The site on this target is a mixed surface, and that is the chemical problem it poses. Strands offer a greasy patch of valine, isoleucine and phenylalanine, a lone arginine sits among them, and the rim carries several aspartates. A binder has to bury oil against oil, satisfy the polar groups in between, and answer the negative charge at the edge. The target is the sensory transduction regulator from Anaerovibrio, and the binder is a nanobody, a single antibody domain that reaches out with three loops (CDR1, CDR2 and CDR3). Every structure and every outcome below was computed by a prediction model, a reasonable guess and not a laboratory measurement.

Target: MMSKKAEIFQEYLTSHNLTMFTRQDMNDQLKTSVFRSAFSVEGQNIPFIIVVDESAFSVMQVQIASSVVNDTNKAKVYEAINNWNITLKPFKYVVDTDGSLILTCCMMNPDGKMDGDQANAMMNIILNYLTKEYKNILSAVK

Starting nanobody: QVQLVESGGGLVQPGRSLRLSCAASGYTLNSFVAAWYRQAPGKQRELVASIILRYRRNYADSVKGRFTISRDNGKNTVYLQMNSLKPEDTAVYYCNVWPDDYWGQGTQVTVSS

Computed backbone of the complex, before any changes:
């Protein structure tokens, strides 16, 4: 069962011929739908999701690198991502509890309507950013 | 090719505990979504627990406070810790970690005196 927000976003994707998403409906209390896709950058597929539910927010997360942060390098990585985050407006780096490096972005949908143009713009902003910075990011966490 | 193998089920008395495991191959589990579903005979498959974005956990009302979903860093394994088991928890349990098409054979949990 999809939320109304997820129905709106699915219709946006369909009407704009955006066929790169696979949707998983969780059938939980918030009627969460997870839209999955990937960016193609430097020959790498970088997976991301858009989480759409009945709350006032939708969340985009991008998995930059899986399980790359550990006790040996975490001080170096935390300093690097904090320095980058200071200058970033549309999204932030986070190290997940499993040591994965991710970018996260929260989008407001205060009237319960998914704004497809906003979501698409955020995807393009992140793709352009990663096209420029991906090698630097990976070097900083190795 | 993605493979999911659930294990850890069995026959237990009410009030006891079980820990289910879901091992995946051909794909990395430590990304965005992990979930456990269950299906009792003659009933529809229902969501039991999920992790979205590693941080956001959700539980069916019938299992809140008794079940805990978790994942192990780097082992491609998702767990369901089931405490204080009740006869109504009797079902086949499935993990799901990718499009709805990928389901293992499940693991049977039977709670009976």
């Amino acid at each position: 069962m999809m939320s109304k927000k997820a129905e709106i976003f699915q219709e946006y994707l369909t009407s704009h011929n955006l066929t790169m998403f696979t949707r998983q409906d969780m059938n939980d209390q918030l009627k969460t739908s997870v839209f999955r896709s990937a960016f193609s950058v430097e020959g790498q597929n970088i997976p991301f999701i858009i989480v759409v539910d009945e709350s006032a927010f939708s969340v985009m997360q991008v998995q930059i690198a899986s399980s790359v942060v550990n006790d040996t390098n975490k001080a170096k990585v935390y300093e690097a991502i904090n320095n980058w985050n200071i200058t970033l407006k549309p999204f932030k780096y986070v190290v997940d509890t499993d040591g994965s490096l991710i970018l996260t972005c929260c989008m407001m949908n205060p009237d319960g309507k998914m704004d497809g143009d906003q979501a698409n713009a955020m995807m393009n902003i992140i793709l352009n950013y990663l096209t420029k910075e991906y090698k630097n990011i990976l070097s900083a966490v190795k | 090719q993605v493979q999911l193998v659930e294990s850890g089920g069995g026959l237990v008395q009410p009030g006891r505990s079980l820990r289910l495991s879901c091992a995946a191959s051909g794909y990395t589990l430590n990304s965005f979504v992990a979930a456990w579903y269950r299906q009792a005979p003659g009933k529809q498959r229902e969501l039991v627990a999920s992790i979205i974005l590693r941080y956001r956990r959700n539980y069916a009302d019938s299992v809140k406070g008794r079940f805990t979903i978790s994942r192990d860093n780097g082992k491609n394994t998702v767990y369901l810790q089931m405490n204080s088991l009740k006869p109504e928890d009797t079902a086949v349990y499935y993990c799901n970690v990718w499009p709805d098409d990928y389901w293992g054979q499940g693991t049977q949990v039977t709670v009976s005196s």

Residues were numbered sequentially along each chain. In the starting model, the binder's Phe32 (CDR1) lay on the target's Phe48, Ile49 and Gln61 to Gln63, while its Ile52 and Leu53 (CDR2) covered target Val51. Binder Arg56 paired with target Asp53, and binder Arg71, in the framework, with target Asp98.

The first variant combined A35Y, at the end of CDR1, with I52T in CDR2. Ala35 had only grazed target Met26, while Ile52 had packed against target Thr32 and Val51. The pair was far inferior by the score, and the starting design was kept. The model could not place the variant reliably, so its new contacts are unknown. Threonine is smaller and more polar than isoleucine, which may have cost greasy contact, but the bulky Tyr35 could equally be to blame.

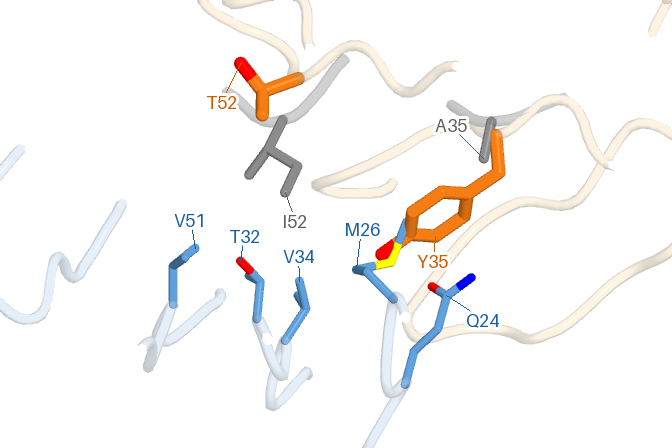
Close-up of I52T and A35Y, the variant laid onto the earlier design's pose, with the old side chains gray, the new ones orange, and the target's Gln24, Met26, Thr32, Val34 and Val51 blue. Each close-up shows one of several predicted models, with close polar atoms joined by dashes; the text follows the consensus of the predictions, so the two can differ.

The next edit was D100N in CDR3, where Asp100 had made only a glancing contact with target Gln24. By the score it was level with the best design so far, which stayed unchanged. Asn100 lightly touched target Thr22 and Arg36 instead. With such slight contact before and after, removing the charge probably had little to act on.

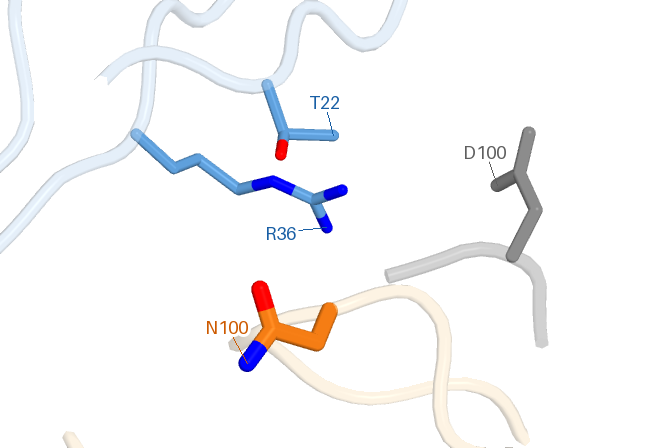
Close-up of D100N, the old binder laid onto the new pose, with the target's Thr22 and Arg36.

Y27L changed the start of CDR1. Tyr27 had brushed target Arg36 and little else. The score could not separate this variant from the best design so far, and the edit was not carried forward. Leu27 held no lasting contact with the target, which suggests that the tyrosine's light touch had contributed little.

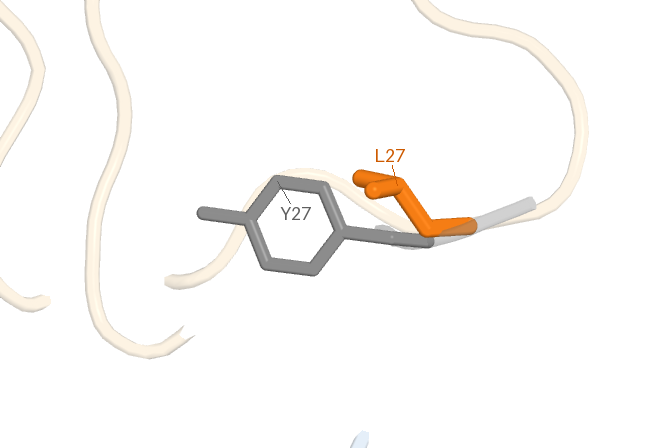
Close-up of Y27L, the old binder laid onto the new pose, with no target residue close enough to be drawn.

I52N returned to CDR2 as a single edit, again replacing the isoleucine that packed on target Thr32 and Val51. The variant was far inferior by the score, and the best design so far stood. No trustworthy pose emerged, so what Asn52 touched cannot be said. The likely reason is polarity: an amide is a poor substitute for a greasy side chain beside a valine.

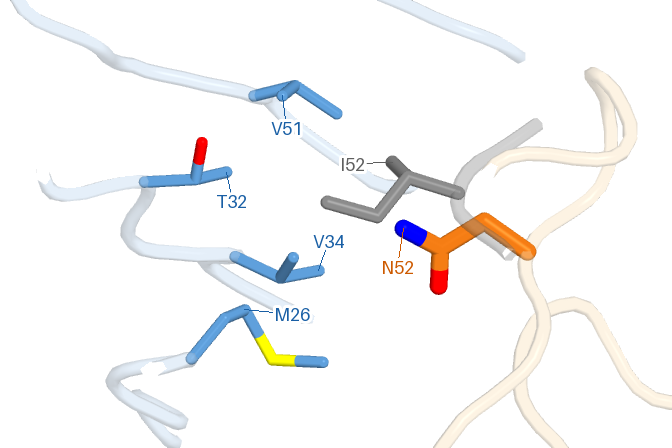
Close-up of I52N, with the target's Met26, Thr32, Val34 and Val51.

I52H put a ring at the same position, in place of the same contacts with target Thr32 and Val51. It too was inferior by the score, though by less than the asparagine, and Ile52 was retained. The model was again unsure of the pose. Histidine is larger than asparagine but still polar, so it probably also suited the greasy surroundings poorly.

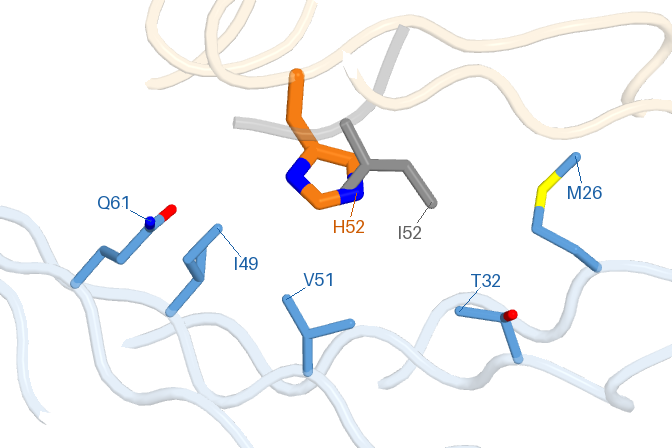
Close-up of I52H, with the target's Met26, Thr32, Ile49, Val51 and Gln61.

Four edits then came together: F32N and V33F in CDR1, P99Y and D101N in CDR3. Phe32 had covered target Phe48, Ile49, Gln61, Val62 and Gln63, and Val33 had packed on target Met26 and Val34. Pro99 and Asp101 had held no steady contact. This variant was superior by the score and became the best design so far.

The binder shifted on the target. Asn32 still packed on target Ile49 and Gln61 and hydrogen-bonded to the backbone of Gln61. Phe33 lay on target Arg36, Tyr99 packed on target Ser37, Ala38 and Asn45 with a hydrogen bond to Asn45, and Asn101 hydrogen-bonded to Arg36. Binder Ser31 gained hydrogen bonds to target Gln63, while Ile52 left Thr32 and Val51. The new polar and aromatic contacts may explain the gain, but the edits cannot be ranked against one another.

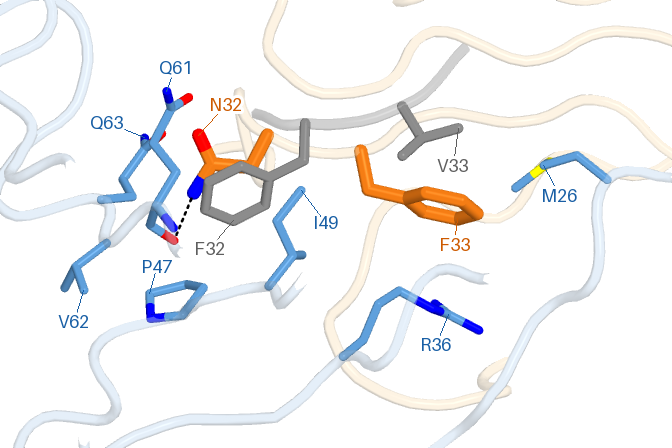
Close-up of F32N and V33F, with the target's Met26, Arg36, Pro47, Ile49, Gln61, Val62 and Gln63.

I52V and L53P were made together in CDR2. In the shifted pose, Ile52 packed on target Val34, and Leu53 on target Ile49, Val51 and Gln61. The pair was far inferior by the score, so both old residues stayed. The variant's position on the target was too uncertain to read contacts from. Valine is only slightly smaller than isoleucine, whereas proline stiffens the chain and loses leucine's reach. Proline is therefore the likelier culprit, though the pair was never split.

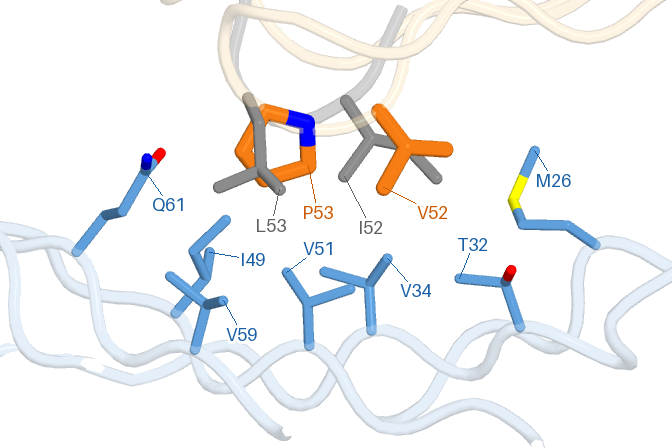
Close-up of I52V and L53P, with the target's Met26, Thr32, Val34, Ile49, Val51, Val59 and Gln61.

Y55H altered a CDR2 residue whose tyrosine had made no steady contact with the target. The variant was superior by the score, and His55 was carried forward. The new side chain packed on target Asp96 and hydrogen-bonded to it. Neighboring binder Arg54 also gained packing on target Gln61 and Ile102, while Thr28 let go of target Ser66. Histidine can hydrogen-bond and can carry positive charge, which plausibly suits an aspartate.

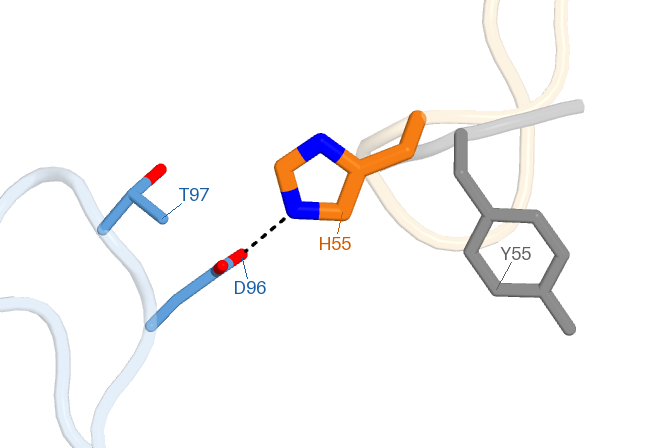
Close-up of Y55H, with the target's Asp96 and Thr97.

F33Y added a single hydroxyl to the CDR1 phenylalanine that packed on target Gln24 and Arg36. By the score the result was inferior, and Phe33 stayed. Tyr33 kept both contacts and added target Val34, while binder Ser50 lost its packing on target Met26. The contacts at position 33 do not account for the drop; the extra polar group may simply have fitted poorly.

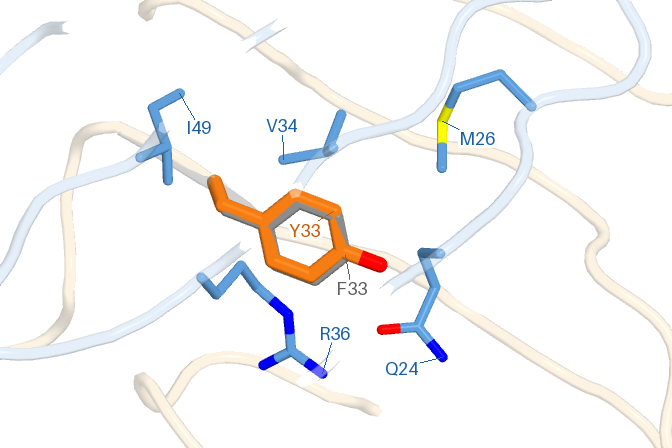
Close-up of F33Y, with the target's Gln24, Met26, Val34, Arg36 and Ile49.

F33V replaced the same ring, with its packing on target Gln24 and Arg36, by a small branched side chain. This variant was far inferior by the score, and the best design so far did not change. Val33 packed on target Met26, Val34 and Arg36, but the pose moved: the backbone hydrogen bonds from binder Leu29 and Ser31 to target Gln63 disappeared. Valine is greasy but lacks the size and aromatic face of phenylalanine, which may be what this pose relied on.

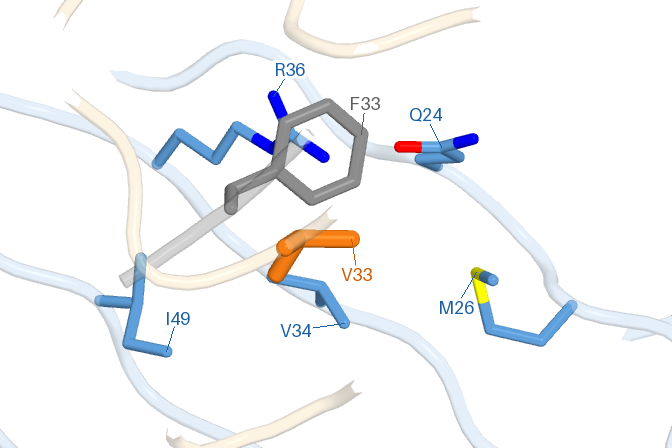
Close-up of F33V, with the target's Gln24, Met26, Val34, Arg36 and Ile49.

N32D in CDR1 was paired with R56L in CDR2. Asn32 had packed on target Ile49 and Gln61 and hydrogen-bonded to the backbone of Gln61; Arg56 had only skimmed target Thr32, Val51 and Asp53. The pair was far inferior by the score and was dropped. No dependable pose was found, so the new contacts are unknown. Together the edits added a negative charge and removed a positive one, an unpromising change against a target rich in aspartate, but which edit mattered more is unresolved.

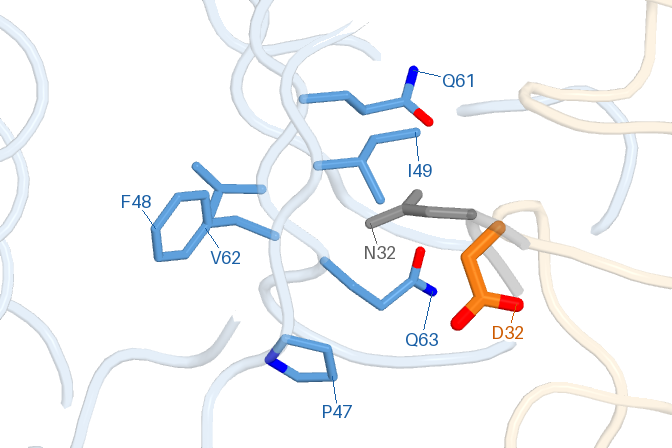
Close-up of N32D, with the target's Pro47, Phe48, Ile49, Gln61, Val62 and Gln63.

R54W changed a CDR2 arginine with many partners: salt bridges to target Asp96 and Asp98, a hydrogen bond to Ser100, and packing on Gln61, Asp96 and Ile102. The variant was inferior by the score, and Arg54 was kept. Trp54 packed on target Asp96 and Asp98 and hydrogen-bonded to Thr97, while binder Phe33 lost target Gln24 and His55 lost its packing on Asp96. Tryptophan has bulk but no positive charge, so the lost salt bridges are the likely cost.

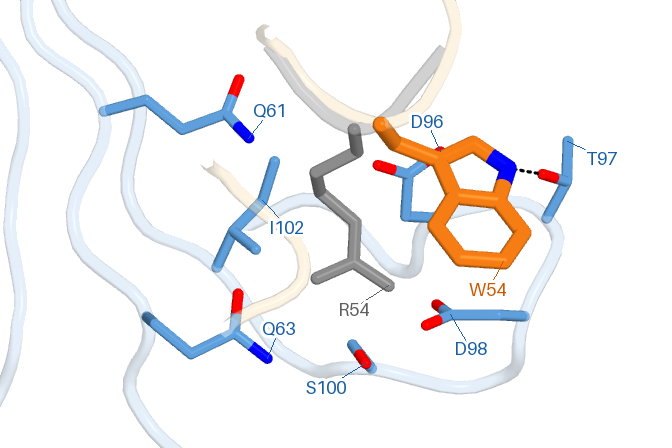
Close-up of R54W, with the target's Gln61, Gln63, Asp96, Thr97, Asp98, Ser100 and Ile102.

W98F and D100N were made together in CDR3. Both old residues had met target Arg36 through backbone hydrogen bonds, not through their side chains. The variant was superior by the score and became the best design so far. Phe98 and Asn100 kept the same backbone bonds, so the contacts do not explain the gain. D100N alone had made no difference in the starting design, but the pose was different then, and credit cannot be assigned to either edit.

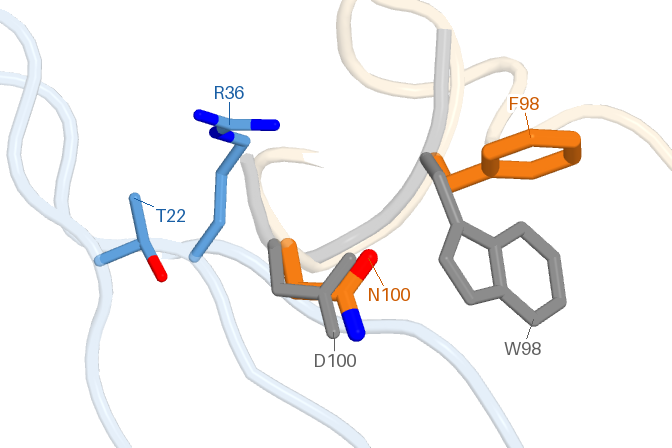
Close-up of D100N and W98F, with the target's Thr22 and Arg36.

L29F in CDR1 was combined with R57T in CDR2. Leu29 had given a backbone hydrogen bond to target Gln63, and Arg57 had no steady contact. The variant ranked level with the best design so far by the score, and neither edit was adopted. Phe29 kept the backbone bond, Thr57 remained free of the target, and binder Thr28 gained contacts with target Asn45 and Pro47. Since neither edited side chain held the target, a small effect is unsurprising.

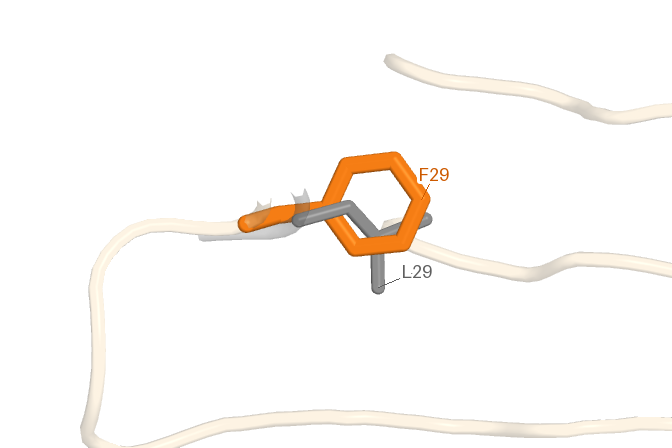
Close-up of L29F, with no target residue close enough to be drawn.

Y27H, T28L and F33E in CDR1 were joined by R56L in CDR2. Tyr27 had no steady contact, and Thr28 merely grazed target Gln63 and Ser66. Phe33 packed on target Gln24 and Arg36, and Arg56 hydrogen-bonded to target Thr32. The variant was far inferior by the score, and none of its edits was kept. Its pose could not be trusted. Replacing an aromatic ring with a charged glutamate is a plausible cause, but four simultaneous edits leave the blame undivided.

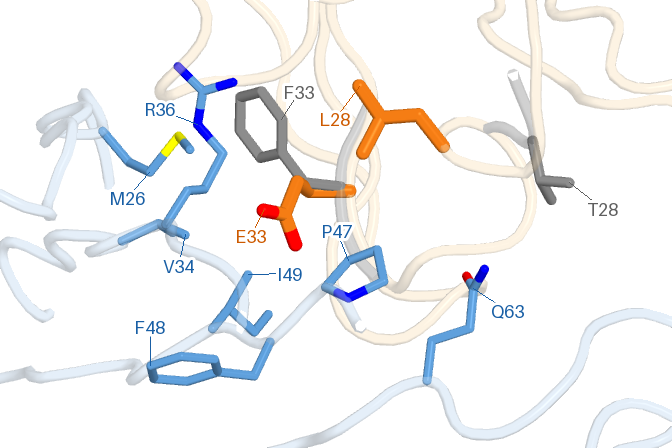
Close-up of F33E and T28L, the variant laid onto the earlier design's pose, with the target's Met26, Val34, Arg36, Pro47, Phe48, Ile49 and Gln63.

The overall best was therefore the design that took in W98F and D100N on top of the earlier gains. It was far superior to the starting nanobody by the score, although its predicted interface is only moderately confident.

Final nanobody: QVQLVESGGGLVQPGRSLRLSCAASGYTLNSNFAAWYRQAPGKQRELVASIILRHRRNYADSVKGRFTISRDNGKNTVYLQMNSLKPEDTAVYYCNVFYNNYWGQGTQVTVSS

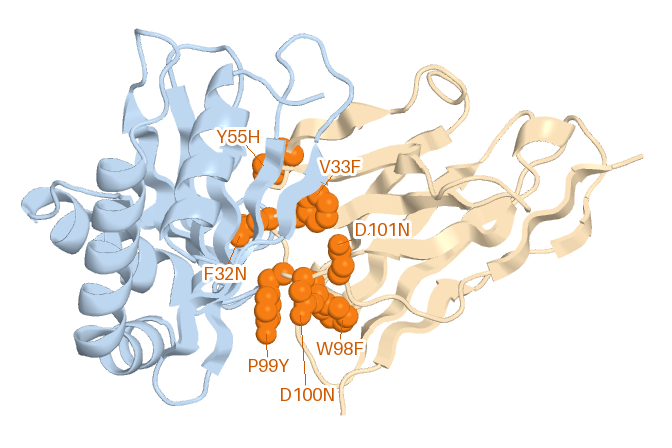
The whole final complex, with the target pale blue, the binder pale orange, and the side chains that differ from the start shown as orange spheres.

For this target, the predictions favor a binder whose CDR2 answers both the greasy strands and the acidic rim. Position 52 should stay isoleucine: asparagine and histidine each lost ground alone, and threonine and valine did so in company. Leucine at 53 covers target Ile49 and Val51, and proline there is best avoided, though it was tested only beside I52V. Position 54 calls for arginine, to pair with target Asp96 and Asp98, and position 55 for histidine, which also meets Asp96. Arginine at 56 is worth keeping, since both variants with leucine there fared badly, though always alongside other edits.

In CDR1, position 33 wants phenylalanine, not tyrosine or valine, and glutamate looks risky. Asparagine at 32 reaches the backbone of target Gln61, and aspartate there is doubtful. In CDR3, Tyr99 and Asn101 reach target Asn45 and Arg36, but they arrived in a group, so their separate worth is unproven. The same caution applies to Phe98 and Asn100, which meet Arg36 through their backbones. Positions 27, 29 and 57 seem more forgiving, with Y27L neutral alone and L29F and R57T neutral together. The broad lesson is to keep grease over the valines and isoleucines, keep positive charge near the aspartates, and avoid trading either away.